Side-chain changes in a minibinder against a STAS/SEC14 domain protein

The target was a STAS/SEC14 domain-containing protein from Cytophagales, possibly a single domain of it. Its site combined a helical face bearing hydrophobic and basic side chains with neighbouring strands, loops and helices that offered aromatic rings and backbone hydrogen bonds. The 87-residue minibinder met this surface with its strands, a helix and a long C-terminal loop.

Target sequence: MTCYKNQYVTVEIDSELQALVQTWHGFAKGESYRQAWDESLKIAREHRLTHWLINQSELKGVNYEDWQWVNDNWKPRFEQEITENFTAIVLANNIFDEMAGRITSRKVNGQAQKSATGYFADKKRAEAWLKSLAQPVI

Starting binder sequence: GPNVTESQLGMKAGDKSLFVRNREDGDIVTLTLLLRRADGTVLHRKRMTFKKDDKAARERFLDIFEDVVFDNGFPDALMQRVPPDDD

Structure prediction before any mutation:
């Protein structure tokens, strides 16, 4: 179910995953980039979603100042408002996929966490990881 | 040359930023890792140049990258592609 869309992103709810799914493309910037993150947070709160899939496989890049805003302004609000979350990040680049795999492999050897971020080379692995995680109790 | 491609990965955690620049020129790869604070202080920098089929060199860089990520608080950071600096 598509809940928000602009020139850089489609934001959907995947009913099978019970997840917020972002599909990014192009070179994202400006108010449209920032609004996509704010709308995603609003949708996740309204639908009580803790599982996120951030698909960046077609994303060419993010404007530097807008990237800083997401990390410095948006992410603290996300962490405070959705305190239990599981976020799967998809990147599609040869060496970056190997780097993503190193982080994810090292985390699997640790204890299960209340919140976690996983990095994946493709959407199917991201979806499998999200399916493997506990859903909130009704 | 005409076959050069570049991309950069960015991660941010607290007042630290981690950048990995990948430059490919034919079969030559240059990977640059840069860890710095918000005030511009460089905490760590590593550059390696090697042929694409040099698996040992690539694994050495990946080992360094992994240690920097976990030693500096990045393993849950939003990982996004950001533009490389102009040279």

All structures and effects were computed, not measured, with each outcome resting on a prediction model's assessment of the interface. Every change was made in the binder, on the best design so far, called the baseline.

Trial 1. With Phe70Trp/Asp76Asn in place, the binder was predicted to outbind the starting design. In the binder's helix, Trp70 stayed against target Arg106 and Lys107 but lost Ile103. In its loop, Asn76 traded a salt bridge to target Lys107 for a hydrogen bond and added a backbone hydrogen bond to target Thr117. That bond may have helped, although neither change was tested alone. Both entered the baseline.

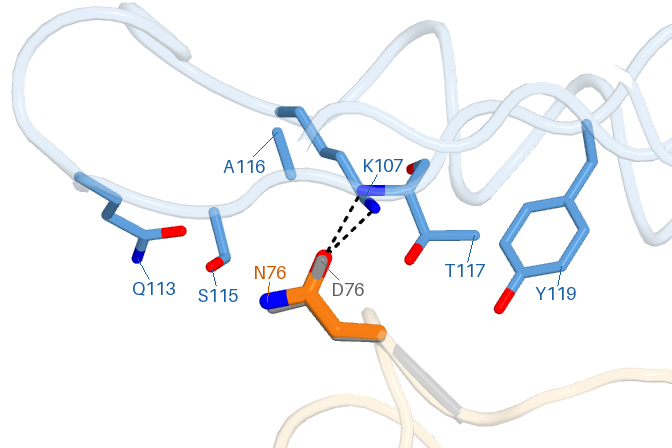
Asp76Asn near target Lys107 and Thr117, with the old side chain gray, the new one orange and target residues blue. The close-ups each come from a single predicted structure, whose polar contacts are dashed; some don't hold up in repeat predictions, and the text doesn't count them.

Trial 2. The predicted outcome of Trp70Phe/Asn76Asp/Gln80Phe was a greatly destabilized complex. Two changes restored starting residues. The third replaced binder Gln80, which hydrogen-bonded to target Tyr33 and Gln56, with a ring lying against target Trp37, Gln56, Leu59, Val62 and Trp67. Wider packing probably failed to repay the lost polar bonds, though the reversions may have shared the blame. The baseline stood.

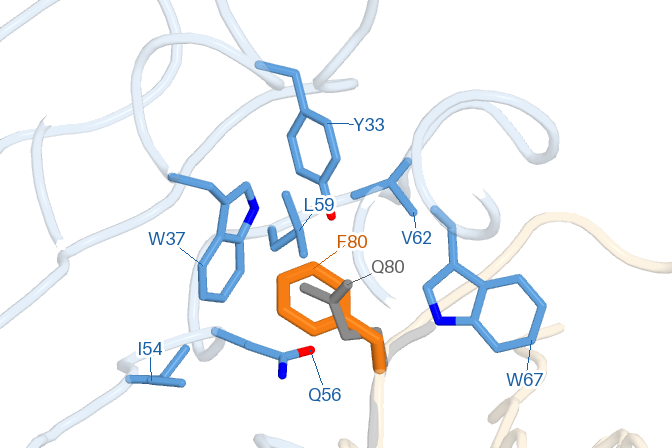
Gln80Phe among target Tyr33, Trp37, Gln56 and Trp67.

Trial 3. The Gly10Val/Arg58Glu variant, set against the baseline, was a far weaker binder in the model and was dropped. Binder Val10 gained contact with target Tyr64 and Trp67, but binder Phe19 lost its contact with that tryptophan. Binder Glu58 still met target Ile95 but could not form the arginine's salt bridge to target Glu98. Either charge reversal or crowding in the strands could have been responsible.

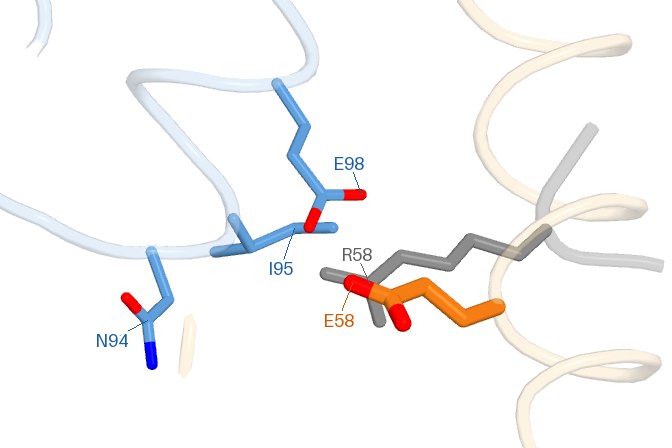
Arg58Glu beside target Asn94, Ile95 and Glu98.

Trial 4. With Gln80Ile in place, the binder was predicted to fall far below the baseline, which was kept. Binder Gln80 had hydrogen-bonded to target Tyr33 and Gln56 while resting on Val62 and Trp67. The variant could not be placed reliably, so its contacts were unknown. This single change suggested that the position needed its polar amide, for which a branched hydrocarbon was no substitute.

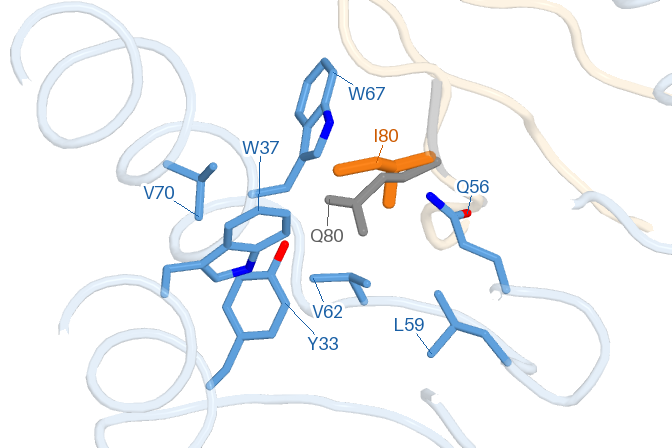
Gln80Ile with target Tyr33, Gln56, Val62 and Trp67.

Trial 5. The computed outcome of Asn76Glu was a much less stable complex, and the change was discarded. Binder Glu76 formed a salt bridge with target Lys107 and reached Ala116, but its backbone no longer hydrogen-bonded to target Thr117, although other bonds to that residue were present. The longer side chain may have pulled the loop out of its close fit with the target strand.

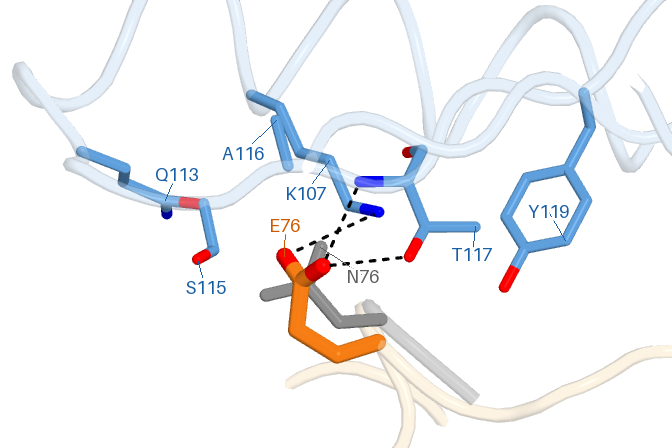
Asn76Glu near target Lys107, Ala116 and Thr117.

Trial 6. The Asp85Glu variant was predicted to bind about as well as the baseline and was not adopted. Binder Asp85, near the chain's end, had no lasting contact with the target, and glutamate only grazed target Tyr64. An extra methylene with the same charge apparently mattered little at this edge.

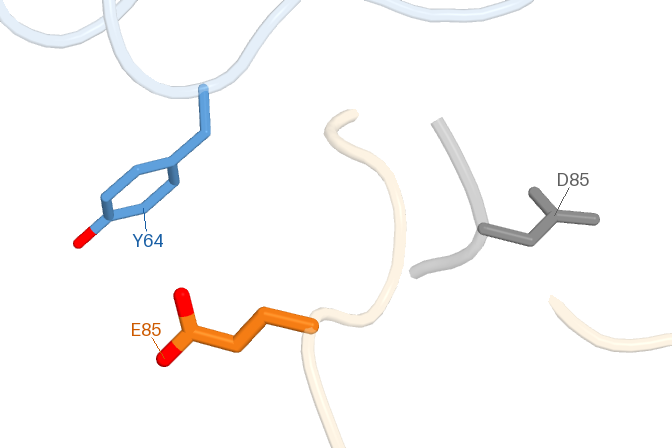
Asp85Glu near target Tyr64, with the old binder laid onto the new pose.

Trial 7. With Phe65Leu/Ala77Asp/Met79Gln in place, the modelled binder greatly underperformed the baseline. Binder Leu65 kept target Met99 but lost Ile103. Binder Asp77 lost the backbone bond to target Tyr119, and Gln79 gave up both the backbone bond to target Gln56 and methionine's packing against Leu91 and Tyr119. The whole pose shifted. Polar side chains plausibly unseated the loop from a hydrophobic patch, but no single cause was isolated. Nothing was kept.

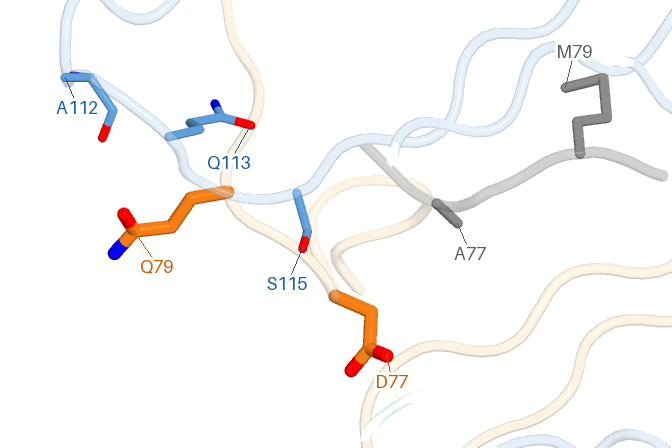
Met79Gln and Ala77Asp with target Ala112, Gln113 and Ser115, the old binder laid onto the new pose.

Trial 8. Phe65Tyr/Asp86Trp was predicted to destabilize the complex and was set aside. Binder Tyr65 lay against target Met99 and Ile103 just as phenylalanine had, and binder position 86 made no persistent contact before or after. The contacts did not explain the loss, though placing a hydroxyl in nonpolar surroundings was one possible cost.

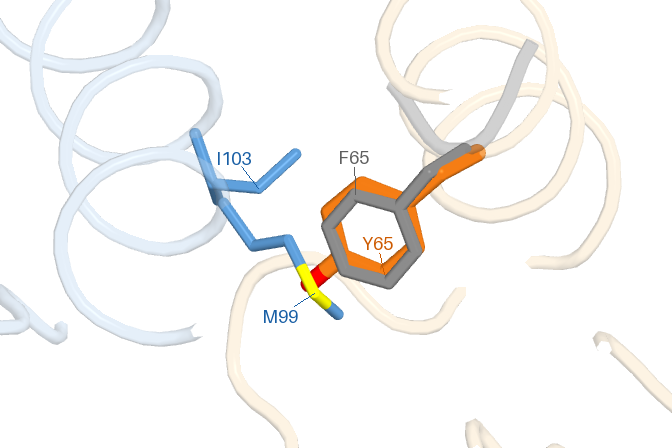
Phe65Tyr beside target Met99 and Ile103.

Trial 9. The Leu62Arg/Glu66Asp/Pro83Phe variant was computed to be a far weaker binder than the baseline, which remained. No dependable pose emerged. Previously, binder Leu62 had rested on target Glu98, Met99 and Arg102, binder Glu66 had paired with target Arg102 and Arg106, and binder Pro83 had touched target Phe27. A new positive charge beside those arginines and a shorter acid were plausible liabilities, inseparable here from the loop change.

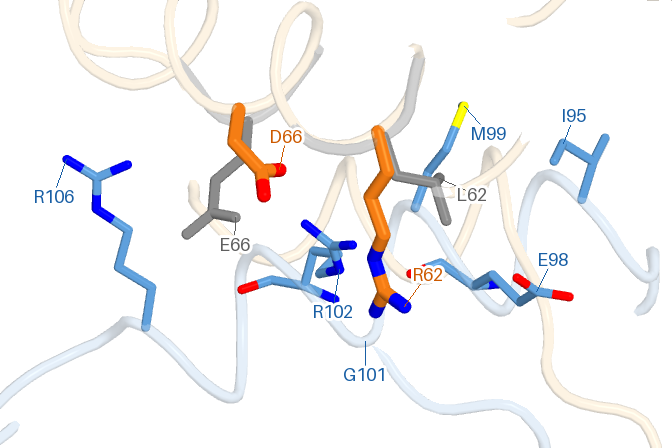
Leu62Arg and Glu66Asp near target Met99, Arg102 and Arg106, with the variant laid onto the earlier design's pose.

Trial 10. With Asn76Asp/Met79Val in place, the binder appeared to match the baseline in predicted strength, and neither change was retained. Binder Asp76 regained the salt bridge to target Lys107 while losing its own backbone's bond to Thr117. Binder Val79 preserved methionine's contacts with target Gln56, Leu91 and Tyr119, suggesting that a smaller hydrophobic residue could serve there.

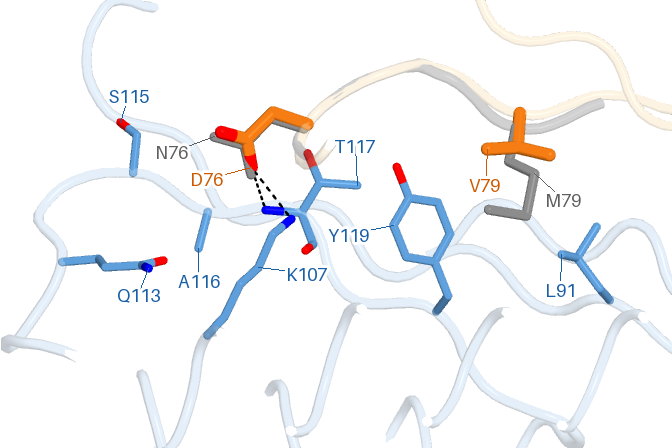
Asn76Asp and Met79Val with target Leu91, Lys107, Thr117 and Tyr119.

Trial 11. The modelled outcome of Gln8Glu/Leu78Gln was severe destabilization, so the baseline held. Binder Gln8 had only brushed target Phe96, whereas binder Leu78 had nestled against target Trp37 and Ile89. The variant's placement was too uncertain to read. A polar amide at that hydrophobic spot seemed the likelier cause, although the added charge could not be excluded.

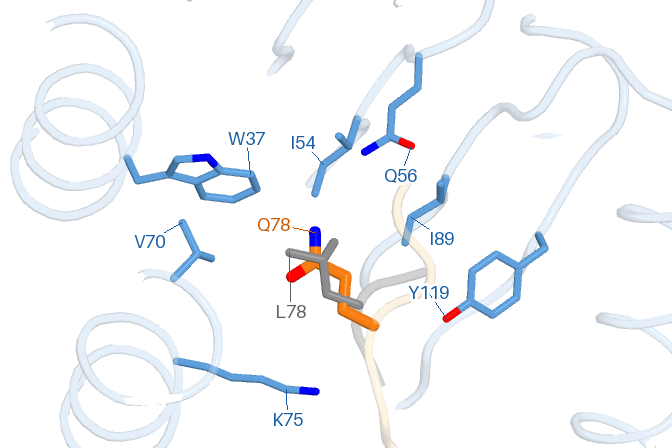
Leu78Gln among target Trp37, Ile54, Ile89 and Tyr119.

Trial 12. The Pro83Glu variant, set against the baseline, was a stronger predicted binder and replaced it. Binder Glu83 kept proline's contact with target Phe27 and added both packing and a backbone-to-backbone hydrogen bond with target Val62. Binder Asp85 also settled against target Tyr64. Proline lacks a backbone NH, so the gain may have owed more to freeing the main chain than to adding a charge.

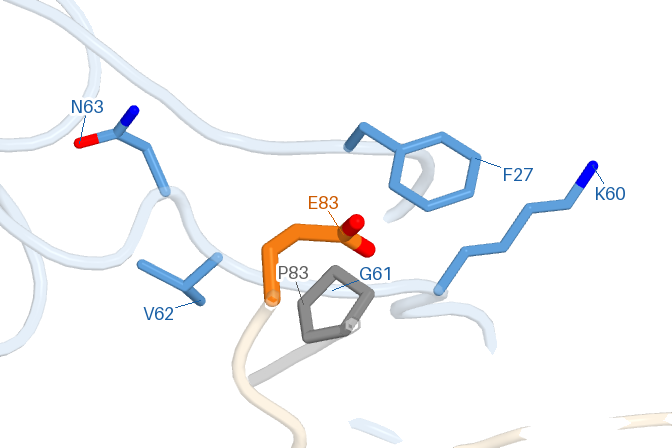
Pro83Glu near target Phe27, Gly61 and Val62.

Trial 13. With Leu31Arg/Val69Ala in place, the binder was predicted to equal the baseline, which stayed as it was. Binder position 31 switched its contact from target Ile95 to Met99, and the shortened Ala69 scarcely reached target Ile103. Both original contacts seemed dispensable, unless opposing effects had cancelled.

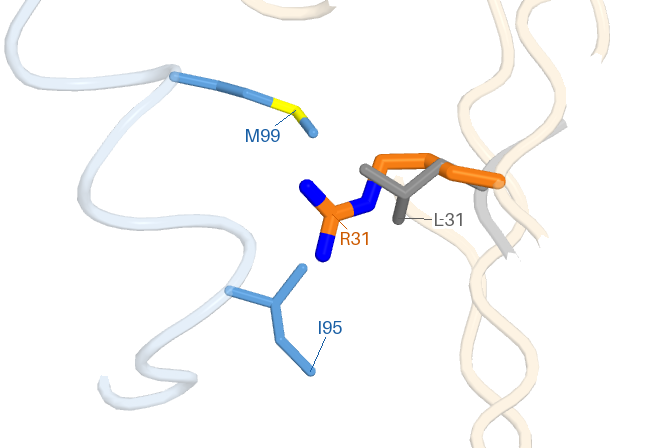
Leu31Arg beside target Ile95 and Met99.

Trial 14. Asn76Trp/Arg81Ser/Asp85Ile sharply destabilized the predicted complex and was rejected. Binder Trp76 lost asparagine's hydrogen bonds to target Lys75 and Thr117, leaving only glancing contacts. Binder Ser81 kept its backbone pairing with target Val62 but lost arginine's contacts with Leu59, Lys60 and Gly61. Binder Ile85 still lay on target Tyr64. The loop had probably lost its grip at position 76, 81 or both.

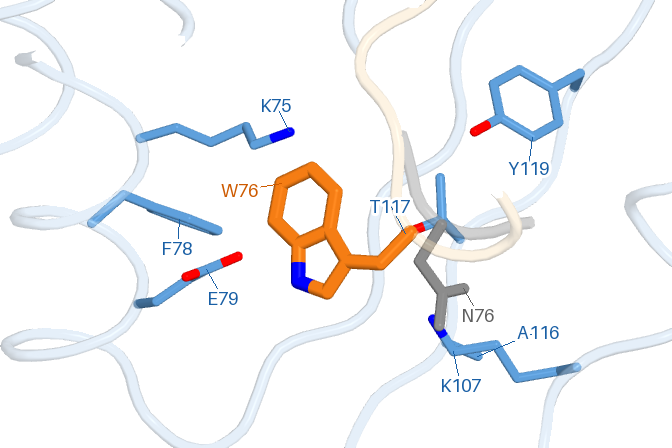
Asn76Trp with target Lys75, Lys107, Thr117 and Tyr119.

Trial 15. The Ser7Val/Gln8Val variant was a weaker binder than the baseline in the model and went no further. As before, binder position 7 leaned on target Phe96 and position 8 hardly reached it. Elsewhere, binder Leu9 gained target Met99, and binder Arg81 moved a hydrogen bond from the backbone of target Leu59 to that of Lys60. These small shifts offered no clear explanation.

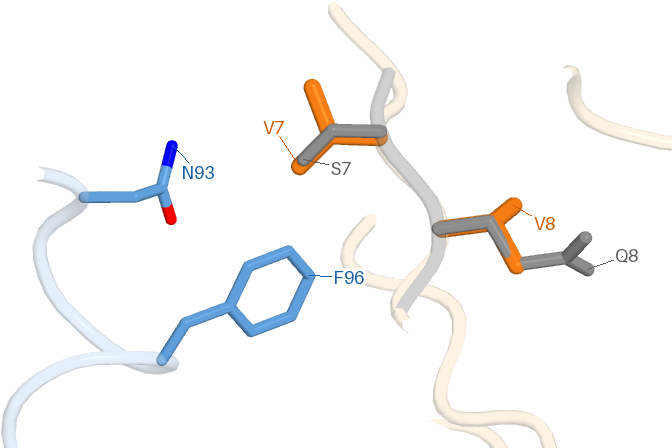
Ser7Val and Gln8Val near target Asn93 and Phe96.

Trial 16. With Asp85Glu in place, now alongside Glu83, the binder was predicted to match the baseline. Either acid rested on target Tyr64, and glutamate avoided aspartate's close approach to the like-charged target Glu65. That relief brought no evident benefit, and the binder kept Asp85.

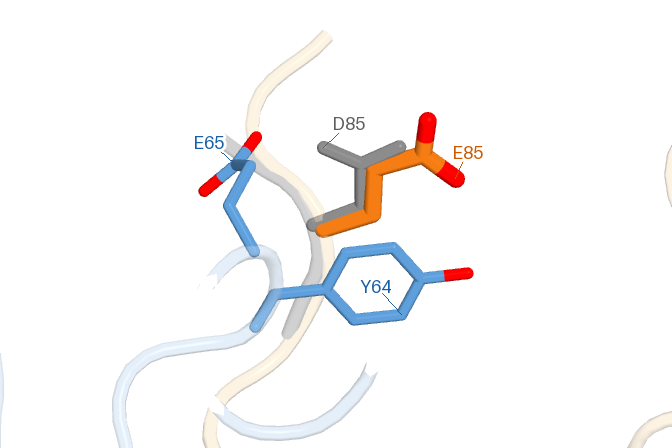
Asp85Glu beside target Tyr64 and Glu65.

Trial 17. Phe65Trp/Asp85Asn left the computed stability of the complex essentially unchanged and was not carried forward. Binder Trp65 covered target Met99 and Ile103 as phenylalanine had, suggesting room for a larger, mostly nonpolar ring. Binder Asn85 kept target Tyr64 and removed the negative charge near target Glu65, again without a net gain.

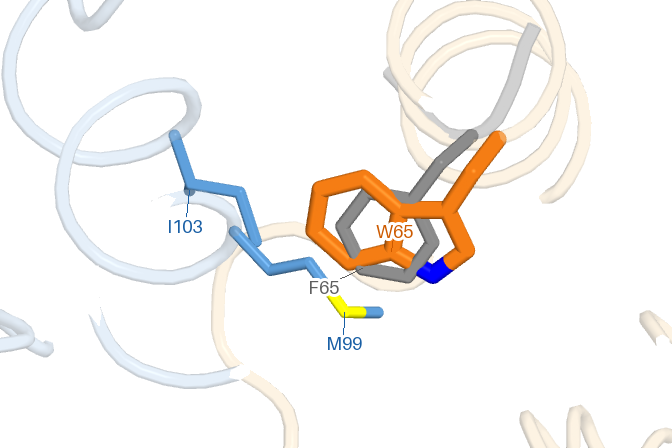
Phe65Trp beside target Met99 and Ile103.

Trial 18. The Leu31Ile/Arg58Lys/Asp85Glu variant was predicted to be a stronger binder and became the baseline. Binder Ile31 and Lys58 still met target Ile95, the lysine preserved the salt bridge to target Glu98, and binder Glu85 stayed on target Tyr64. Like charges no longer sat close between binder position 85 and target Glu65, or between binder Glu59 and target Glu98. Reduced repulsion may have helped. Since Asp85Glu alone had been neutral, the gain probably involved at least one of the other changes.

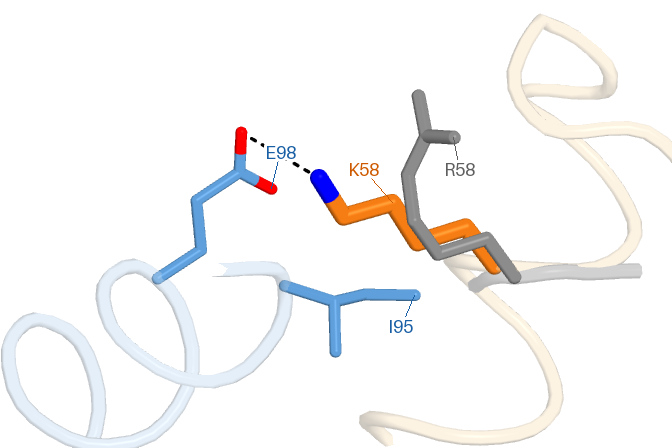
Arg58Lys beside target Ile95 and Glu98.

Trial 19. With Phe61Arg/Asp63Tyr/Glu83Asp in place, the binder was predicted to underperform the baseline by a wide margin, and the changes were dropped. No trustworthy pose was obtained. In the baseline, binder Phe61 touched target Met99, binder Asp63 paired with target Arg102, and binder Glu83 engaged target Phe27 and Val62. Adding a positive charge and removing an acid near the target's arginines may have hurt, but the individual effects were unresolved.

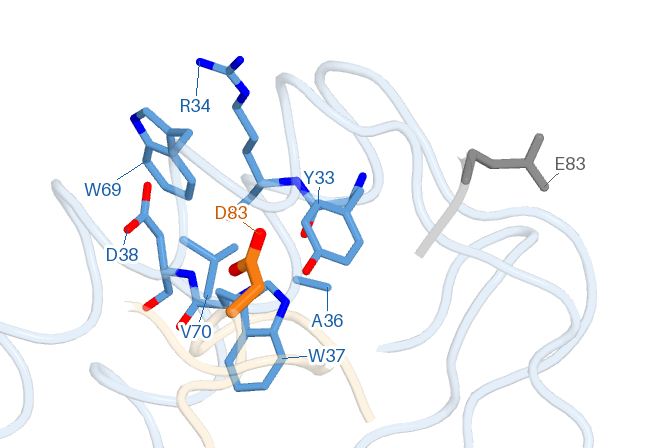
Glu83Asp with target Tyr33, Trp37 and Trp69, the variant laid onto the earlier design's pose.

The best design came from trial 18 and carried Leu31Ile/Arg58Lys/Phe70Trp/Asp76Asn/Pro83Glu/Asp85Glu. It was predicted to bind far better than the start, with a confidently modelled interface.

Final binder sequence: GPNVTESQLGMKAGDKSLFVRNREDGDIVTITLLLRRADGTVLHRKRMTFKKDDKAAKERFLDIFEDVVWDNGFPNALMQRVEPEDD

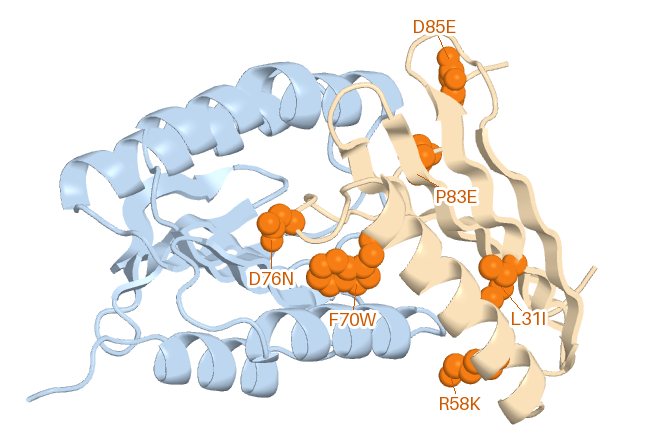
The whole final complex, with the target pale blue, the binder pale orange and side chains that differ from the start as orange spheres.

Overall, the predictions favored a binder loop that combined backbone hydrogen bonds with closely fitted side chains. This meant a short polar Asn or Asp at 76 by target Lys107 and Thr117, hydrophobic residues at 78 and 79 against target Trp37, Leu91 and Tyr119, and glutamine at 80 for target Tyr33 and Gln56. Further along, they favored binder Arg81 and glutamate over proline at 83, both paired with the backbone of target Val62. Single changes supported the preferences at 76, 80 and 83, while the others were inferred from combinations.

On the binder's helix, the favored designs offered a positive residue at 58 for target Glu98, nonpolar residues at 61 and 62 and Phe or Trp at 65 around target Met99, acids at 59, 63 and 66 toward target Arg102 and Arg106, and tryptophan at 70 against target Arg106 and Lys107. Binder positions 31, 69 and 85 appeared more tolerant. The predictions argued against long or bulky residues at 76 and hydrophobic replacements at 80 and, less directly, against polar groups at 78 and 79, tyrosine at 65, and changes that broke the helix's charge pairing with the target.